# Side-chain choices for a nanobody against a Fic family protein

A phenylalanine projects from a helix of the Fic family protein of *Thomasclavelia ramosa*, marking a hydrophobic site bordered by mostly acidic residues. This protein was the target for a series of nanobody variants.

Target sequence: MISGVDLKSAQPWEVDSKIEELLKQWEDSGKTFEDIIKFHAQFENIHPYQDGNGRIGRFIMLKQCVENDLDLILIDDQYSREYKKALYIAQSKKDYTMISDVFKKCQSLLDQKLEFLNETIEYINQNRIEMNKQSM

Starting nanobody: QVKLQESGGGLVQPGESLTLSCAVSVRYFRLFALGWYRQAPGKQREMVAHISVKGSTNYLDSVKGRFTVSRDNTKNTVKLQMNSLKPEDTAIYYCNAEFLGSLYRADYWGQGTQVTVSS

Backbone model:
Amino acid sequence: MISGVDLKSAQPWEVDSKIEELLKQWEDSGKTFEDIIKFHAQFENIHPYQDGNGRIGRFIMLKQCVENDLDLILIDDQYSREYKKALYIAQSKKDYTMISDVFKKCQSLLDQKLEFLNETIEYINQNRIEMNKQSM
Amino acid sequence: QVKLQESGGGLVQPGESLTLSCAVSVRYFRLFALGWYRQAPGKQREMVAHISVKGSTNYLDSVKGRFTVSRDNTKNTVKLQMNSLKPEDTAIYYCNAEFLGSLYRADYWGQGTQVTVSS
Repeated sequence: MISGVDLKSAQPWEVDSKIEELLKQWEDSGKTFEDIIKFHAQFENIHPYQDGNGRIGRFIMLKQCVENDLDLILIDDQYSREYKKALYIAQSKKDYTMISDVFKKCQSLLDQKLEFLNETIEYINQNRIEMNKQSM
Repeated sequence: QVKLQESGGGLVQPGESLTLSCAVSVRYFRLFALGWYRQAPGKQREMVAHISVKGSTNYLDSVKGRFTVSRDNTKNTVKLQMNSLKPEDTAIYYCNAEFLGSLYRADYWGQGTQVTVSS
């Protein structure tokens, strides 16, 4: 325990409450590109999981894009450092300008990435075949 | 919104054919695996035909050789050609689209179209 430090650590029940609040905010929103960015920044700030935290948040963003007729936002490795910086600025200052620019750049690379993404999705689907998908 | 709309169902005689079609309203249709499922009264929904992102197909054993699934990535459609129909093929047929599979529950369903093969 770090003595003498006044840090706001999320409690388990505080995390659940913040996630519920974020989900309501999303459901009530226009579900625009800007709304996705705000959701992503807040989600990543609320749930600092051990591993996979960034992967889960970015998958949710892909699903939101698909459901709302937006180009997919796939974080390219060449923008990984810019993304981290932009995310910090969005979270600390509520300034979404930099993260919006990063995401738009990633969207512009999408056509180059589609074949790679196809191969990844096919691999995932093939690994599911043996499980005999029964529930929908 | 991901919207799936089936068409082509109807009432037919045994031995006849039907073509089901499903229009899928998405930007990146080529990234979805597509499937046809059916549900008869009192039975569980079962997979009839599945076509992967790369076009590989899989069929329920009882329809192999009679049914053919195909996709058109320029029209955002998946079709089910049903030949030599039998009374046991009577069911509501549903279109399904999968993005990233069951890992994140990104499956989308149409409302279904009725196929009735008279006995």

Every structure and binding effect here was computed rather than measured. Numbering is sequential along each chain, not by an antibody scheme.

That phenylalanine, target F59, lay against the binder's CDR3 loop. CDR1 covered the target's leucine-rich patch beside D71, and CDR2 met target E122. Each step was built on and compared with the current lead, initially the starting nanobody.

## 1. F32→Y, G101→Q, S102→P

Binder F32 rested on target V66 and binder S102 on target R128, while G101 grazed target N125 and R128. The binder bearing these replacements was predicted to engage the target less tightly than the current lead. No reliable pose emerged; proline may have restricted CDR3.

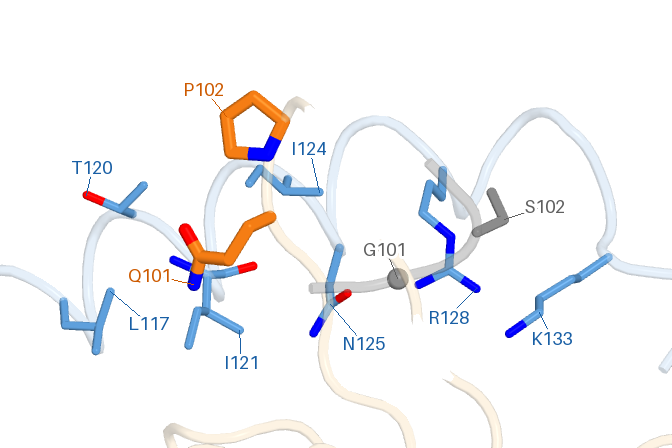
S102→P and G101→Q overlaid on the earlier pose near target N125 and R128, with old side chains gray, new ones orange and target residues blue. Throughout, dashed lines are the polar contacts of just the one model drawn; a bond that most other predictions lack is treated as absent in the text.

## 2. Y28→M, L31→S, V53→N

Binder Y28 hydrogen-bonded to target D71 and touched L72, L110 and L114. Binder L31 contacted target L114, L117, N118 and I121, and V53's backbone bonded to target E122. As I read the prediction, this was a loss for binding. The variant could not be placed confidently, plausibly because CDR1 lost hydrophobic surface.

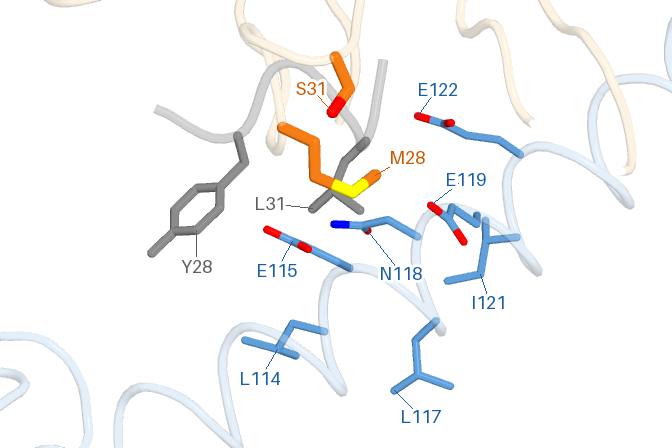
Y28→M and L31→S near target L114, L117 and I121.

## 3. S56→N, L100→M

Binder S56 brushed target E122, and L100 lay against target F59 and I121. Swapped into the current lead, the pair did not appreciably alter predicted binding, and it was not kept. Neither new residue held a steady contact. The pose shifted, loosening binder L31 and V53 but bringing F99 onto target F59, which perhaps compensated.

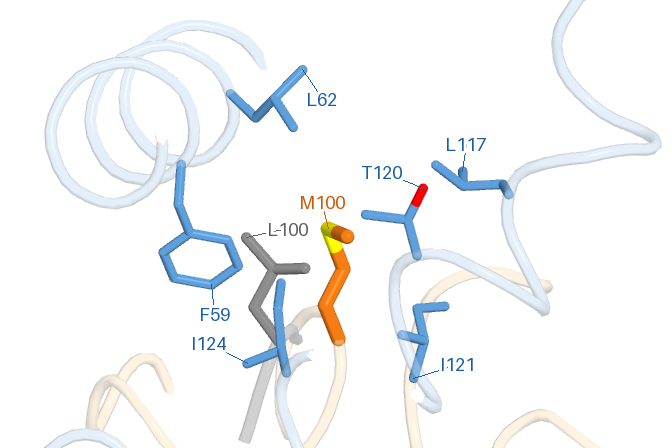
L100→M near target F59, L62 and I121.

## 4. L31→D, L100→I, D107→P

Binder L31 and L100 both touched target I121, while D107 had no lasting partner. What this variant did to modelled binding was reduce it. Its pose was uncertain, but burying aspartate among the target's leucines would probably be costly.

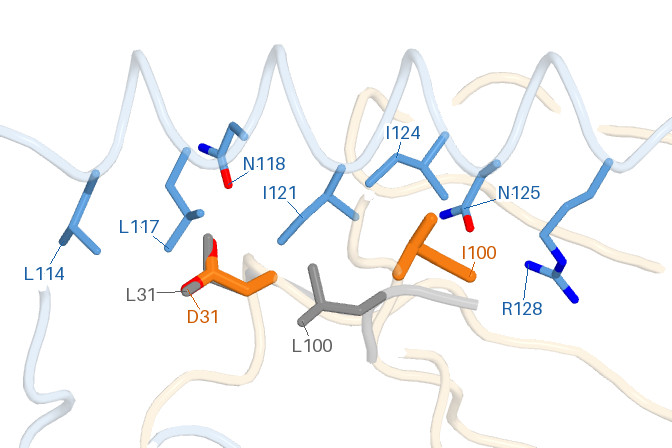
L31→D and L100→I overlaid on the earlier pose near target L117 and I121.

## 5. L31→T, Y108→I

Binder L31 occupied the hydrophobic patch, and Y108 hydrogen-bonded to target E67. By the model's reckoning, the variant was a weaker binder than the current lead. It had no dependable pose. Threonine offers less nonpolar surface and isoleucine lacks a hydroxyl, so either could have contributed.

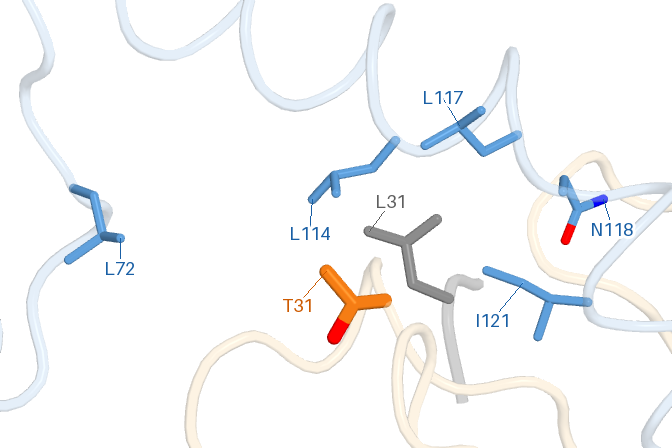
L31→T near target L114, L117 and I121.

## 6. Y28→K, K54→R, Y104→F

Binder Y28, K54 and Y104 met target D71, E122 and F59, respectively. After these replacements, predicted affinity was lower. The placement was unresolved; lysine might pair with aspartate, but would probably cover the neighbouring target leucines poorly.

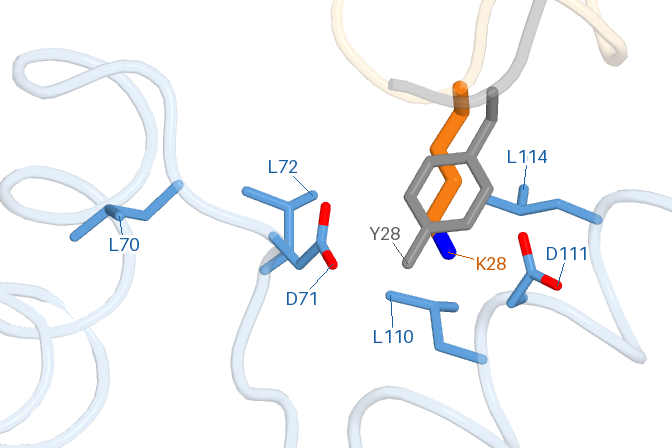
Y28→K near target D71, L72 and L110.

## 7. S52→Y, G101→R, D107→Y

Binder S52 hydrogen-bonded to target E122, whereas binder G101 and D107 made little contact. The binder bearing all three replacements was expected to hold the target less tightly than the current lead. No clear arrangement was found, possibly because the larger side chains crowded the interface.

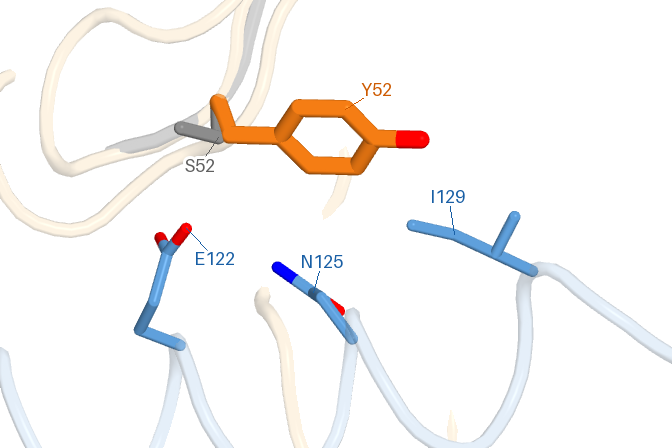
S52→Y overlaid on the earlier pose near target E122, N125 and I129.

## 8. Y28→G, L31→N, S102→N

Binder Y28 and L31 shared the leucine patch, and S102 touched target R128. I took the computed result as a loss for binding. The pose was doubtful, and stripping both hydrophobic side chains from CDR1 was a likely cause.

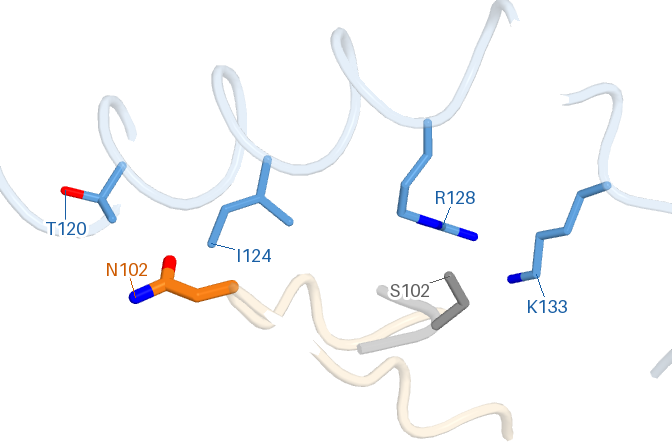
S102→N overlaid on the earlier pose near target I124 and R128.

## 9. V53→L, E98→A, Y104→D

Binder E98 formed a salt bridge with target R128, V53's backbone bonded to target E122, and Y104 leaned on target F59. Introduced into the current lead, these changes impaired predicted binding. No trustworthy pose resulted, perhaps partly because alanine cannot form the bridge.

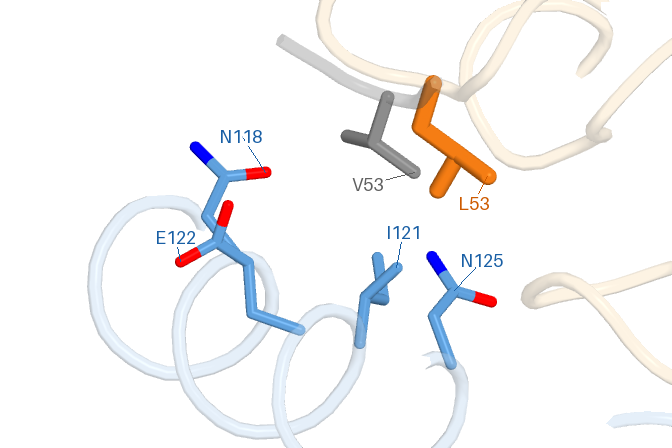
V53→L near target N118, I121 and E122.

## 10. Y104→W, Y108→E

These CDR3 tyrosines contacted target F59 and E67, respectively. The variant's computed effect on binding was to reduce it. Its contacts could not be established, though the new glutamate may have repelled target E67.

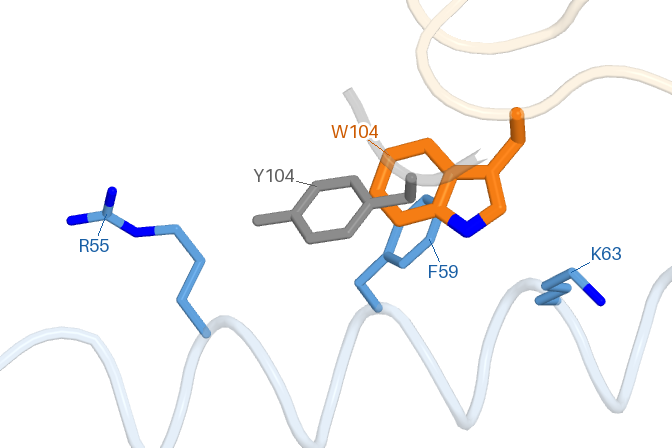
Y104→W overlaid on the earlier pose near target R55, F59 and K63.

## 11. Y28→S, S52→G

Binder Y28 and S52 hydrogen-bonded to target D71 and E122, respectively. The model judged this variant a weaker binder than the current lead and left its position uncertain. Serine was probably too short to stand in for tyrosine, and glycine has no hydroxyl.

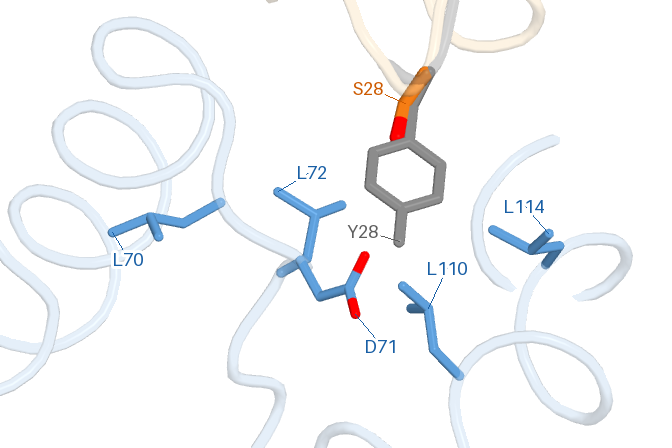
Y28→S overlaid on the earlier pose near target D71, L72 and L114.

## 12. R27→W, Y28→F, Y108→K

Binder R27 formed a salt bridge with target D71, Y28 hydrogen-bonded to the same aspartate, and Y108 bonded to target E67. After the replacements, computed affinity was lower. There was no convincing pose, possibly because target D71 lost both polar partners.

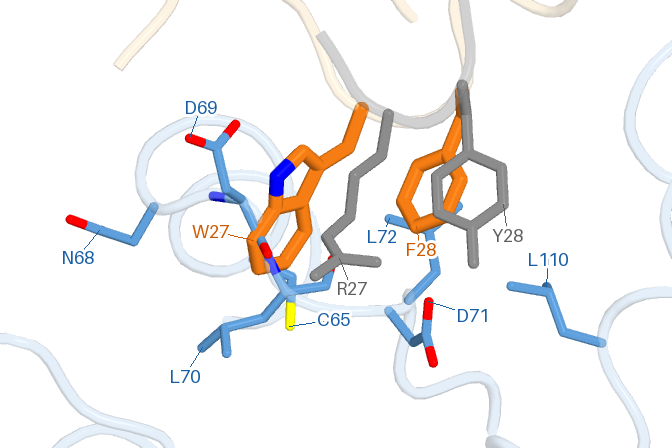
Y28→F and R27→W overlaid on the earlier pose near target D69, L70 and D71.

## 13. L100→T, S102→G

Binder L100 sat against target F59 and I121, and S102 against target R128. The binder bearing this pair was predicted to engage the target more tightly, and it became the current lead.

Both new residues made only glancing contact, and binder V53 lost its backbone bond to target E122. However, binder F99 gained target F59 and binder Y104 reached target R55. Smaller residues may have let CDR3 settle more favorably.

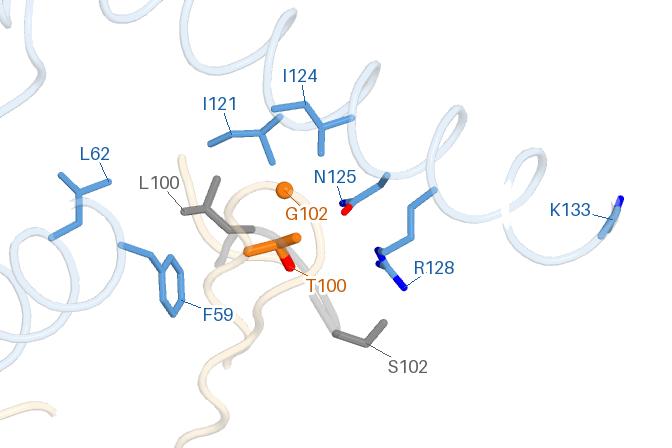
L100→T and S102→G near target F59, I121, I124 and R128.

## 14. N58→L, E98→D, G101→M

In the new lead, binder N58 had no steady partner, while binder E98 and G101 only skimmed target R128 and F59, respectively. As I saw the prediction, this was a large gain for binding, and all three replacements were carried forward.

L58 lay against target I129 and K133, D98 formed a salt bridge with target R128, and M101 nestled among target F59, L62 and I121. Binder R30 and K54 added backbone hydrogen bonds. Both hydrophobic burial and charge pairing plausibly helped, though no replacement was tested alone.

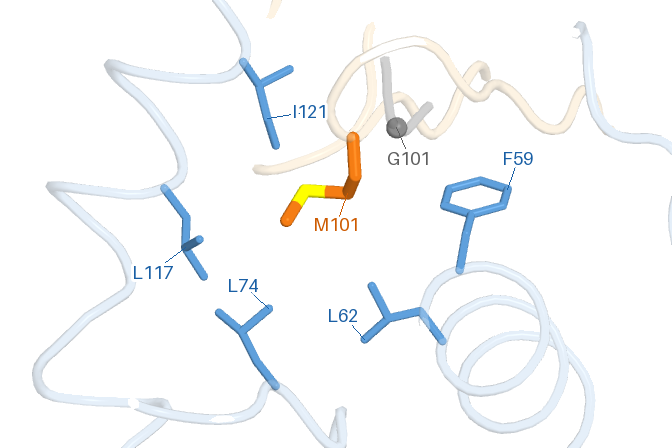
G101→M near target F59, L62 and I121.

## 15. L31→F, K54→A

Binder L31 still occupied its patch, and K54 now formed salt bridges with target E115 and E119. What this pair did to predicted binding was reduce it sharply. No secure pose remained. The ring may have been too bulky, and alanine removed a charge suited to that acidic helix.

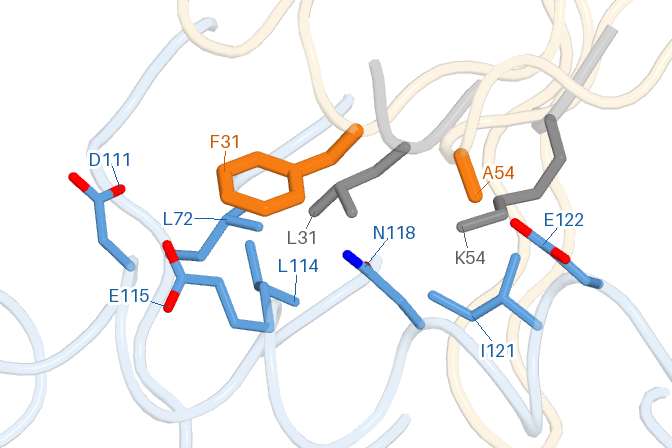
L31→F and K54→A near target L114, E115, N118 and E122.

## 16. D98→E, R105→Y

Binder D98 paired with target R128, which binder R105 also touched despite their like charges. By the model's reckoning, the variant was a far weaker binder than the current lead.

E98 kept the bridge and Y105 still touched target R128, so the local contacts did not explain the drop. Elsewhere, binder L58 lost target I129 and K133, and binder V2 lost target E67, suggesting a wider adjustment.

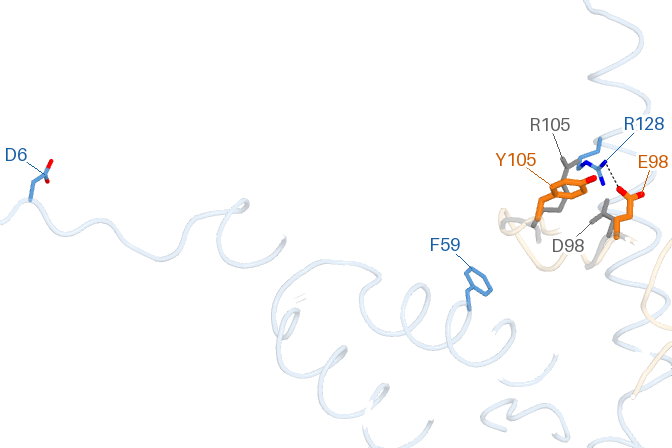
R105→Y and D98→E near target D6, F59 and R128.

## 17. H50→I, Y104→G

Binder H50, in CDR2, touched target I129, and Y104 spread across target V5, R55, I56 and F59. After these replacements, predicted affinity was higher, and the variant became the current lead.

Both new residues scarcely reached the target. However, binder S52 and V53 gained contacts with target N125, and S56 hydrogen-bonded to target E122. Removing bulk may have let CDR2 sit closer.

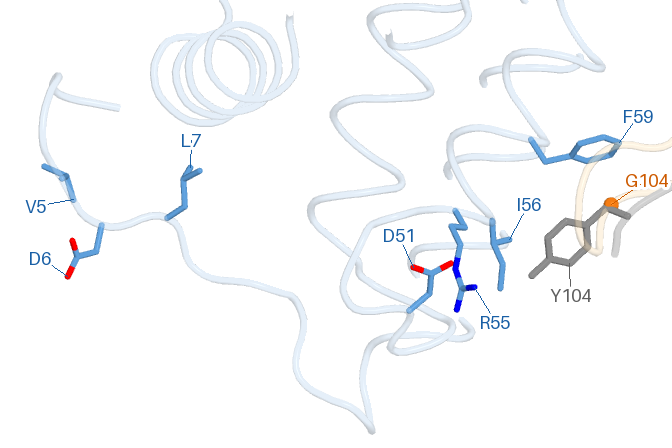
Y104→G near target V5, R55, I56 and F59.

## 18. Y59→G, F99→W, G104→L

Binder Y59 had no stable target contact, F99 fitted among target F59, L62, V66 and L72, and G104 grazed target F59. The binder bearing these replacements was predicted to engage the target far less tightly than the current lead.

W99 exchanged target L72 for K63, and L104 touched target I56 and F59, but binder R27 and R30 lost contacts. Added bulk may have displaced CDR1, or glycine may have loosened CDR2.

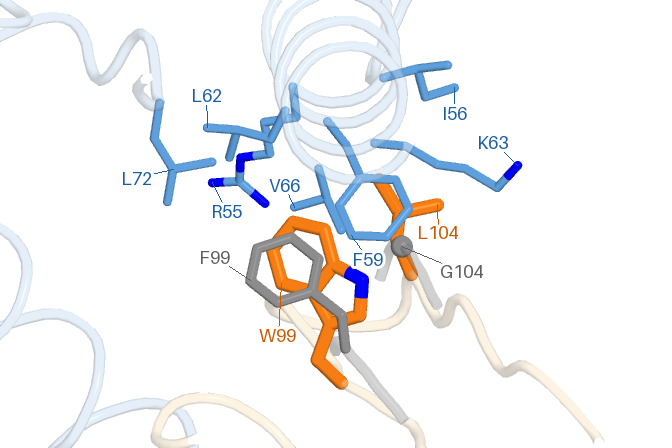
F99→W and G104→L near target I56, F59, K63 and V66.

## What this target wants from a binder

The best design came from step 17 and was predicted to bind far better than the start. It carried H50→I, N58→L, E98→D, L100→T, G101→M, S102→G and Y104→G.

Final nanobody: QVKLQESGGGLVQPGESLTLSCAVSVRYFRLFALGWYRQAPGKQREMVAIISVKGSTLYLDSVKGRFTVSRDNTKNTVKLQMNSLKPEDTAIYYCNADFTMGLGRADYWGQGTQVTVSS

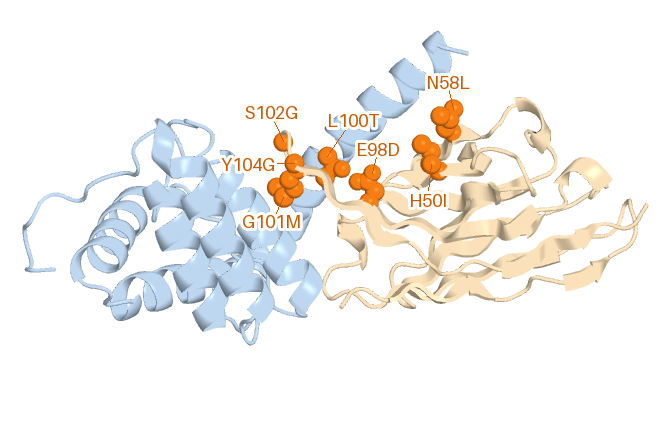
The final complex, with the target pale blue, the binder pale orange and side chains differing from the start as orange spheres.

Because replacements always came in groups, preferences at single positions remain inferences. The predictions favored fitted hydrophobic side chains: binder Y28 and L31 on the leucine patch, binder F99 and M101 around target F59, and binder L58 against target I129.

Around that core, they favored complementary polar groups. Binder R27, R30 and K54 supplied positive charge to the acidic rim, and D98 paired with target R128. Hydroxyl-bearing side chains at binder positions 28, 52, 56 and 108 hydrogen-bonded to target carboxylates.

The predictions argued against polar or bulkier residues at binder position 31, against giving up either tyrosine at 28 or 108, and against removing the salt bridges. They also favored a compact CDR3, with threonine at 100 and glycine at 102 and 104, where surrendering local packing coincided with new contacts elsewhere.